# Reading a minibinder's interface with a DNA methylase

The binder covers a largely helical surface near the C-terminal end of a DNA methylase sequence, where a hydrophobic patch is bordered by charged side chains and the nearby N-terminus.

Target sequence: MKRSPLFSEELGIALGRRNDREYFKWFLASLLFGARISATIAVHTYQAFARHHLLRPRRILDAGWDYLVNPIMREGGYVRYDGRKSTQVLRDCQFLLSEYRGSLSRLHERATDEEDLEAKLLAFYGVGPVTTNIFLRELRPCWAKADPEPLPMVLEAARAVGLDMDAFERKSVAFARIEAGLIRLHKEVR

Starting binder, 63 residues: MISKESKDEEQLYKIAAEIFRKLVKDAQKNKNPEESEEIIAELLFLFARFLRFLKKEARRKRQ

Folding the sequences together gives this model.
Amino acid sequence: MKRSPLFSEELGIALGRRNDREYFKWFLASLLFGARISATIAVHTYQAFARHHLLRPRRILDAGWDYLVNPIMREGGYVRYDGRKSTQVLRDCQFLLSEYRGSLSRLHERATDEEDLEAKLLAFYGVGPVTTNIFLRELRPCWAKADPEPLPMVLEAARAVGLDMDAFERKSVAFARIEAGLIRLHKEVR
Amino acid sequence: MISKESKDEEQLYKIAAEIFRKLVKDAQKNKNPEESEEIIAELLFLFARFLRFLKKEARRKRQ
């Protein structure tokens, strides 16, 4: 495939299907990418969740903390703060089930605007602005209220290559792909 | 020897970055917006992969 992939696509997540199963997969991945770990560890850890069929909130809760720490986090190479991350994942799965009946589509529907959508995501345990941005920026084409401000590092990378981000439709798949490419470029510069 | 190869890689990066900037500017000037966006996204992907290759090559030679 010569098309520039989204980070979600590299994990086999198909956000374009516009269903809660794919949204949750990306939410789980975003929790991992938002941690202070390498992207490689985040990818490997997500793949461990996938191999063990732990890609739904109820399945993750049923697996429990011990199983998430070992073998899931262990297989991903997630060795520092693995217990804290496992606690976060479980609490966020419980929160999603309790508050939104397991449906991120319902979370989006209940949000009144872009700011409220971000606020609702920030209400999840351990979810901060970084994780919120990661999650929302690849949902630009799918979720009307998902239009997070591009990170300073994205804008810096755009300037470095002479790219005018204001010339692009923010809600398009192409914009999301350009944003992903700029993130990759930023990580490779220096 | 490491200093020379490090300078060669830096020079290659600068040349590649200059070429890449020109390709992005060209794509941004002359295409309908949808086609321009796709071309730019592919260019960014290729450049990031090129930089990753350079970093891997640099690490391999240091070992």

The binder's first helix lies against target residues A160 to D164. Its second runs from target F168 along the helix bearing I178, G181, L182, L185 and E188. All structures here are predictions, and the outcomes are computed from them rather than measured.

Mutations always refer to the binder. Each round is compared with the parent sequence, the best design up to that point.

## 1. L44Y+F45Y

How does the L44Y+F45Y variant bind compared with the parent sequence? It is predicted to bind more weakly.

In the parent, L44 rests against target I178, G181 and L182, while F45 touches target S4 and P5. The variant cannot be placed reliably on the target. A bulky, polar tyrosine may fit poorly in the leucine's hydrophobic seat, but this round cannot separate the two mutations. Neither is kept.

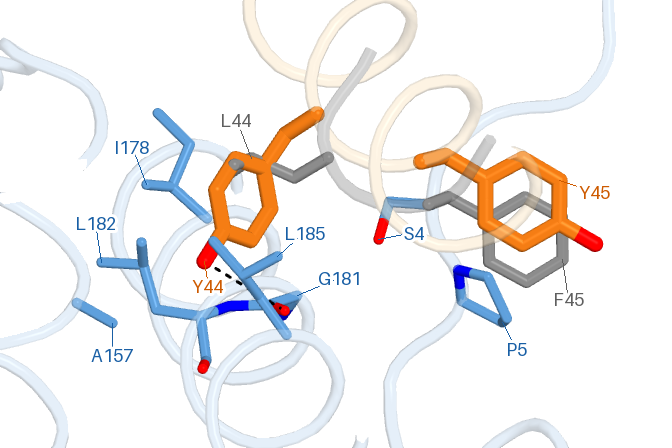
L44Y+F45Y near target S4, P5, I178, G181 and L182, with old side chains in gray, new ones in orange and target residues in blue. Throughout, dashed lines are the polar contacts of just the one model drawn; the text goes by what most predictions agree on, which may be fewer bonds.

## 2. E37F

Can you make E37F without worrying about losing binding? Yes, predicted binding holds steady.

E37, on the second helix, lies against target F168, A174 and I178 and hydrogen-bonds to the backbone of E169. Phenylalanine retains only the F168 and A174 contacts. Its ring suits these nonpolar neighbors, which may offset what it gives up. The parent stays as it is.

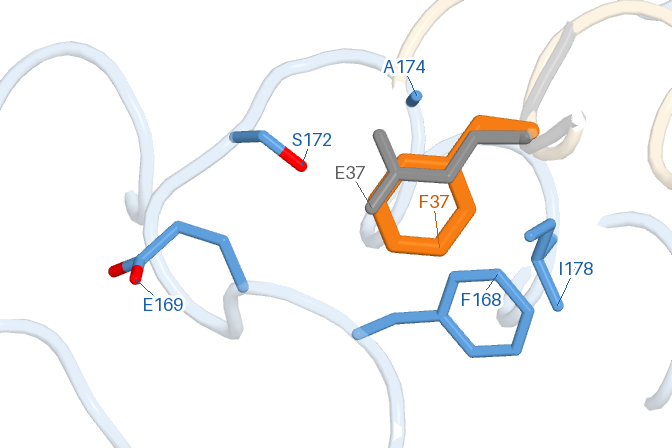
E37F beside target F168, E169, A174 and I178.

## 3. A48T+F53N

Is A48T+F53N likely to gain or lose affinity? The prediction is a gain.

On the second helix, A48 touches target R184, and threonine reaches L185 as well. Position 53 has no consistent target contact with either residue. Elsewhere, binder E42 gains a salt bridge to target R3, while binder A41 loses its hold on S4 and R177. Threonine's extra packing is a plausible cause, though neither mutation is tested alone. Both enter the parent sequence.

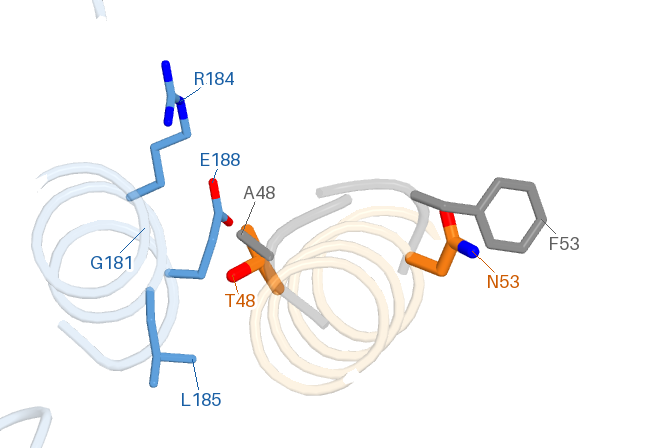
A48T+F53N, with target G181, R184, L185 and E188 drawn.

## 4. T48S

Is T48S a poorer binder than the parent sequence? Yes, it is predicted to be far poorer.

Threonine sits against target R184 and L185, whereas serine only grazes them, along with G181 and E188. Serine keeps the hydroxyl but lacks the methyl group, which suggests that this spot values nonpolar packing more than a hydrogen-bonding group. T48 stays.

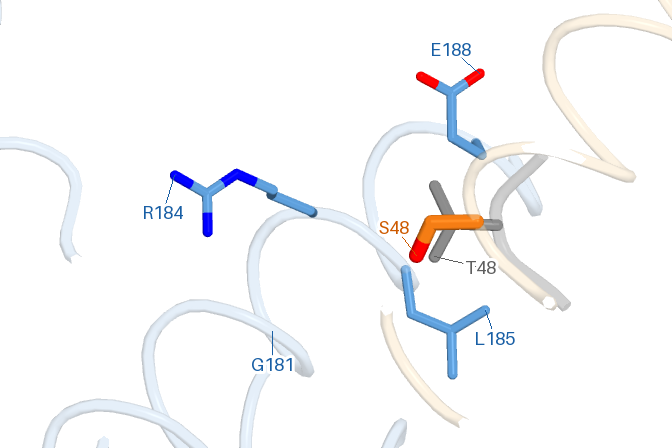
T48S among target G181, R184, L185 and E188.

## 5. E42P+L44G

Is E42P+L44G better, worse or equivalent? It is computed to be much worse.

The parent's E42 forms a salt bridge with target R3, and L44 covers target I178, G181 and L182. The variant has no dependable modelled position. Both side-chain interactions are removed, and proline and glycine each tend to destabilize a helix, so either mutation could be responsible. Both are dropped.

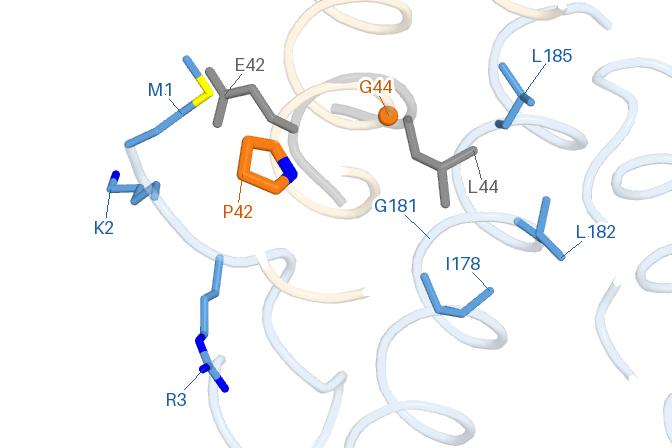
E42P+L44G near target R3, I178, G181 and L182.

## 6. L44W

Does L44W bring about stronger binding? No, predicted binding weakens sharply.

With tryptophan replacing the leucine that meets target I178, G181 and L182, the complex again cannot be modelled with confidence. This time position 44 is the only change. Because G181 has no side chain, it probably leaves a shallow hollow that leucine fills and tryptophan overflows. Hydrophobicity alone is not enough, and L44 stays.

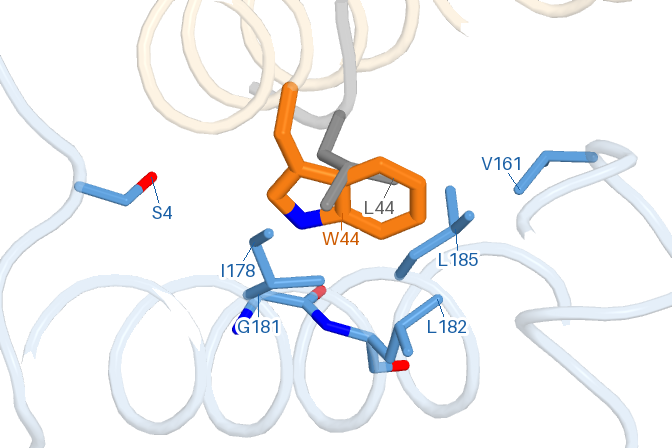
L44W facing target I178, G181 and L182.

## 7. E37A

How does E37A bind compared with the parent sequence? It is predicted to bind more tightly.

Glutamate touches target F168 and A174 in this parent, and alanine touches only F168. Meanwhile, binder Q28 gains a hydrogen bond to the backbone of target G162, A41 regains its backbone bond to target S4, and T48 reaches target E188. Since phenylalanine also removed the charge and brought no gain, alanine's small size or its preference for helices may be what helps. E37A joins the parent.

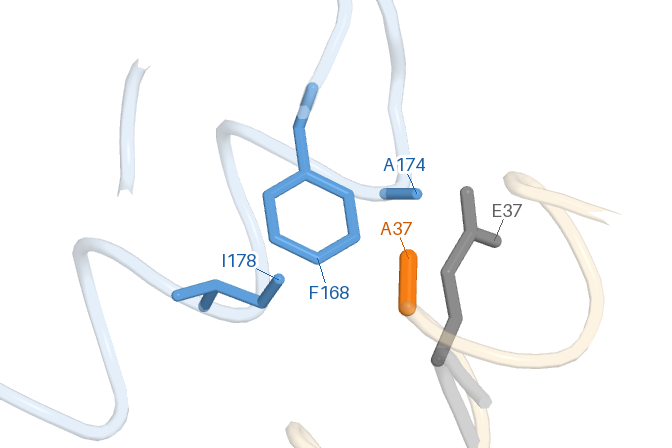
E37A beside target F168, A174 and I178.

## 8. Y13I+A37E

Can you make Y13I+A37E without risking binding? No, binding is expected to drop steeply.

Y13, on the first helix, just brushes target V189, and isoleucine makes no lasting contact. Restoring glutamate at 37 adds target A174 and I178 to the F168 contact, so touching more residues need not help. The loss agrees with the preference for alanine in round 7, although Y13I may contribute. Neither is kept.

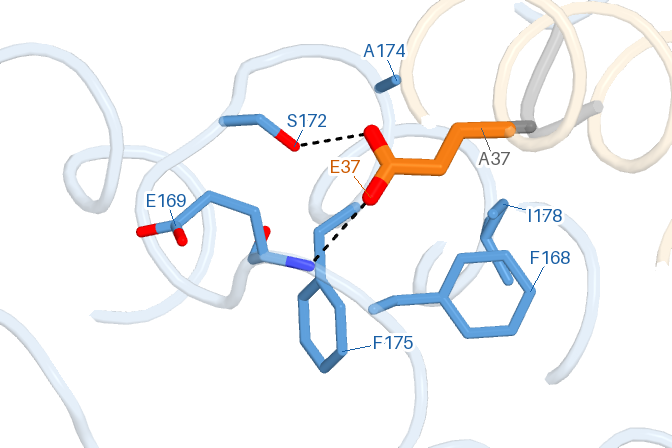
A37E near target F168, A174 and I178.

## 9. F45Y

Is F45Y likely to gain or lose affinity? Probably neither, as predicted affinity holds.

F45 leans on target R3 and S4. Tyrosine touches them only lightly, and binder A41 loses its backbone bond to S4. This polar edge seems to tolerate a hydroxyl, which points toward L44Y as the trouble in round 1, though the parent has since changed. F45 remains.

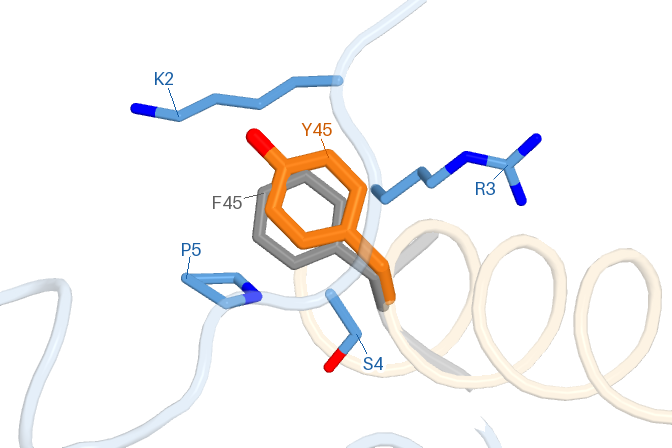
F45Y next to target R3 and S4.

## 10. A41I

Is A41I a poorer binder than the parent sequence? No, it is predicted to be a better one.

A41, on the second helix, touches target R177 and makes a backbone hydrogen bond to S4. Isoleucine gives up that bond but packs against both R177 and I178. Binder V24 and F47 also pick up target V161, while F20 loses it. The branched side chain probably fills spare room beside I178 and the nonpolar stem of R177. A41I is carried forward.

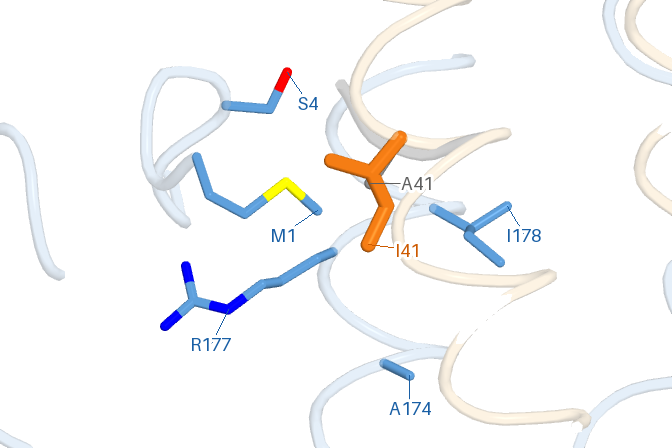
A41I near target S4, R177 and I178.

## 11. R52K

Is R52K better, worse or equivalent? The prediction is equivalent.

R52, toward the end of the second helix, lies against target E188 and forms a salt bridge with it. Lysine keeps the contact and the positive charge but not the bridge. That bridge therefore seems dispensable, perhaps because binder K55 also pairs with E188. The parent keeps R52.

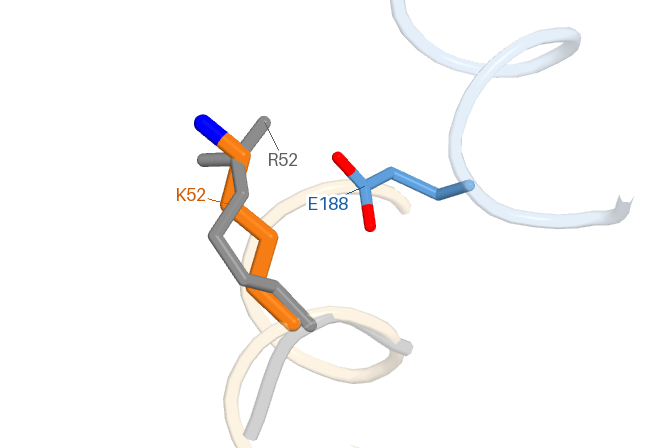
R52K beside target E188.

## 12. K25E

Does K25E bring about stronger binding? No, predicted binding matches the parent's.

Position 25, on the first helix, only skims target G162, whether it holds lysine or glutamate. Reversing the charge probably matters little because the side chain is at the rim, with no charged partner on the target. K25E is not adopted.

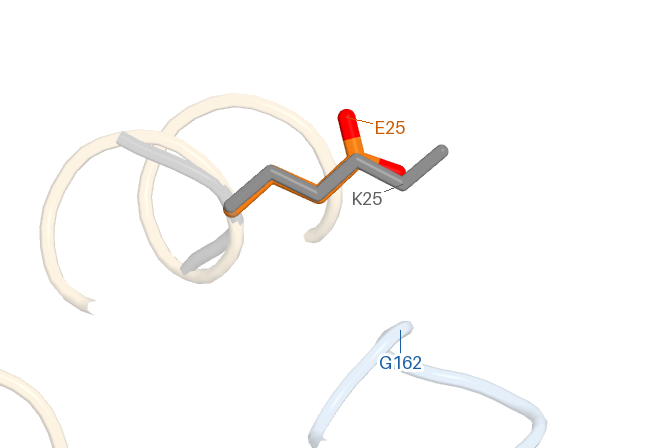
K25E near target G162.

## 13. D26S+A37E

How does D26S+A37E bind compared with the parent sequence? It is predicted to bind more weakly.

Position 26, on the first helix, has no regular target contact before or after. Glutamate at 37 adds target A174 to the F168 contact, but binder V24 loses target V161, and Q28 loses its bond to the G162 backbone. The longer side chain may disturb how the first helix sits, although an effect of D26S cannot be excluded. The parent is unchanged.

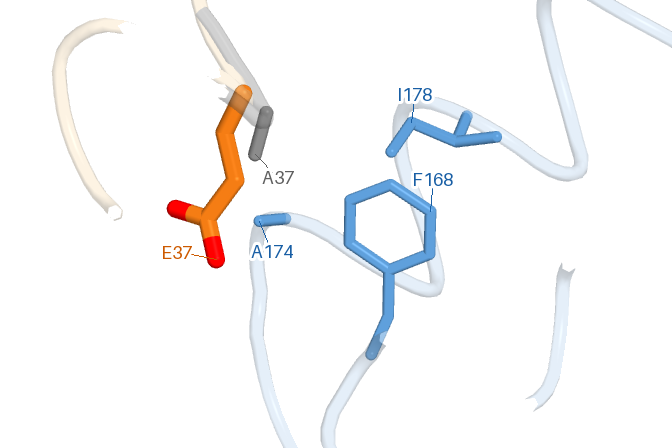
A37E with target F168, A174 and I178.

## 14. F20L+R52K

Can you make F20L+R52K without worrying about losing binding? Yes, binding is expected to stay level.

In this parent, F20 on the first helix has no stable target contact, whereas leucine reaches target V161. K52 again touches target E188 without a salt bridge. Binder V24 loses V161, however, and I40 and L44 lose target I178. Packing appears to be redistributed with no net benefit, and neither mutation is kept.

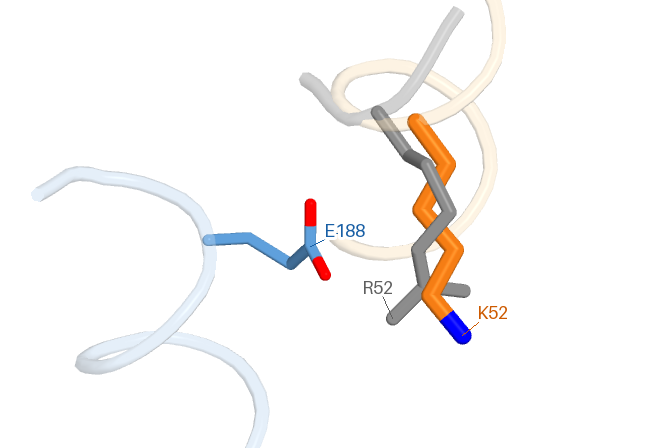
R52K alongside target E188.

## 15. Y13I+A37E

Is Y13I+A37E likely to gain or lose affinity now that the parent carries I41? It is predicted to lose affinity.

I13 gives up tyrosine's faint touch on target V189, and E37 meets target F168 and A174, where alanine meets only F168. As in round 13, binder V24 and Q28 lose their links to target V161 and G162. The drop is smaller than in round 8, but its recurrence with different partner mutations suggests that glutamate suits position 37 poorly. Y13 and A37 stay.

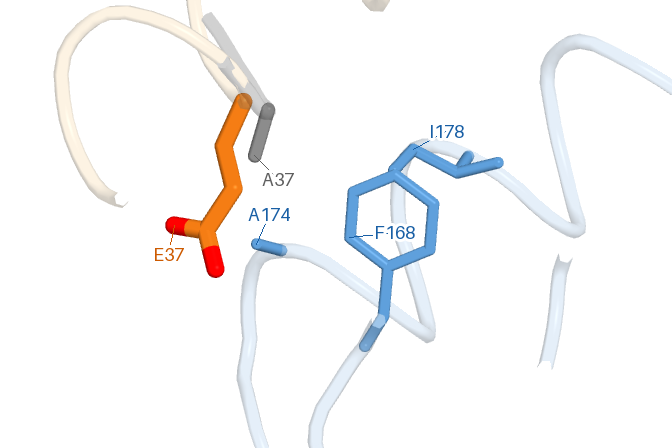
A37E against target F168, A174 and I178.

## 16. L51E

Is L51E a poorer binder than the parent sequence? Yes, the prediction makes it poorer.

L51, on the second helix, lies against target E188 and V189. Glutamate makes only glancing contact with these and L185, and binder K55 loses its salt bridge to E188. The mutation removes nonpolar packing and puts a negative charge next to an acidic residue, and both probably count against it. L51 is retained.

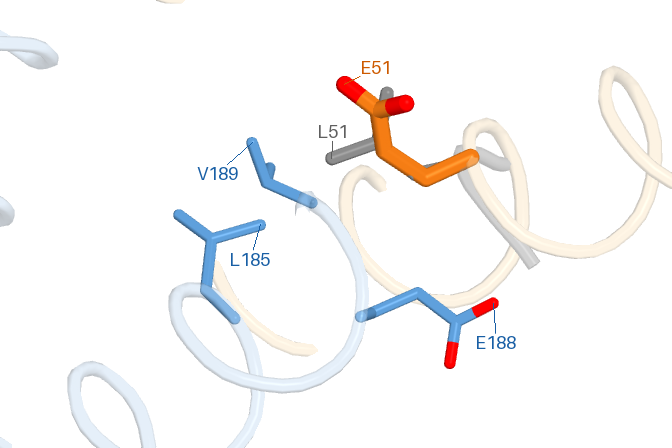
L51E near target L185, E188 and V189.

## 17. F45A+R52K

Is F45A+R52K better, worse or equivalent? It is computed to be equivalent.

F45 touches target R3, a contact that alanine loses, while binder I41 now reaches target S4. K52 stays against target E188 without the salt bridge. Since R52K alone makes little difference, the ring at 45 appears to contribute little in this parent. Neither mutation is adopted.

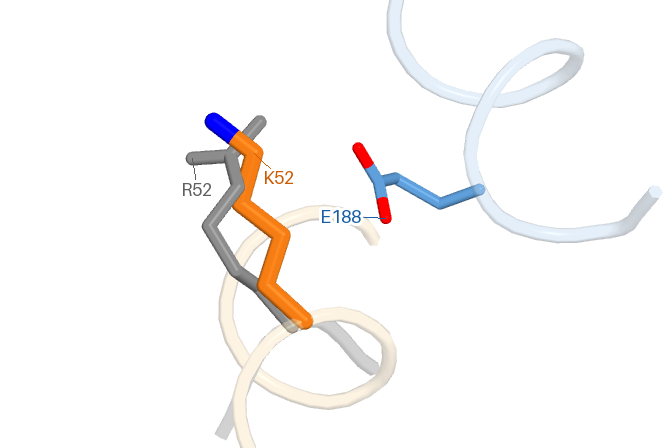
R52K next to target E188.

## What this target wants from a binder

The best design is the one from round 10, carrying E37A+A41I+A48T+F53N. It is predicted to bind far better than the starting binder, with a confidently modelled interface.

Final sequence: MISKESKDEEQLYKIAAEIFRKLVKDAQKNKNPEESAEIIIELLFLFTRFLRNLKKEARRKRQ

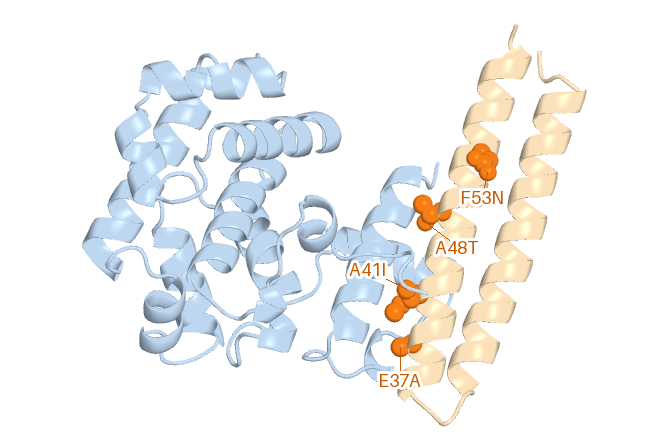
The whole final complex, with the target in pale blue, the binder in pale orange and side chains that differ from the start as orange spheres.

The predictions favor a second helix whose side chains are mostly nonpolar at the interface and closely matched to the available space. They favor leucine at 44 over target G181 and L182, isoleucine at 41 against R177 and I178, and a small alanine at 37 beside F168. Threonine is preferred to serine at 48, by target R184, and leucine to glutamate at 51, by E188 and V189.

Binder I40 and F47 extend the hydrophobic face, K55 pairs with target E188, and R21, V24 and Q28 hold the stretch from target A160 to D164. These roles come from the models alone, since none of those positions is mutated. Positions 20, 25, 45 and 52 tolerate the substitutions tried.

The predictions argue against large aromatics at 44, serine at 48, and glutamate at 37 or 51, and against the combination of proline at 42 and glycine at 44. On this surface, they favor a well-fitted hydrophobic core more than any added bulk or charge.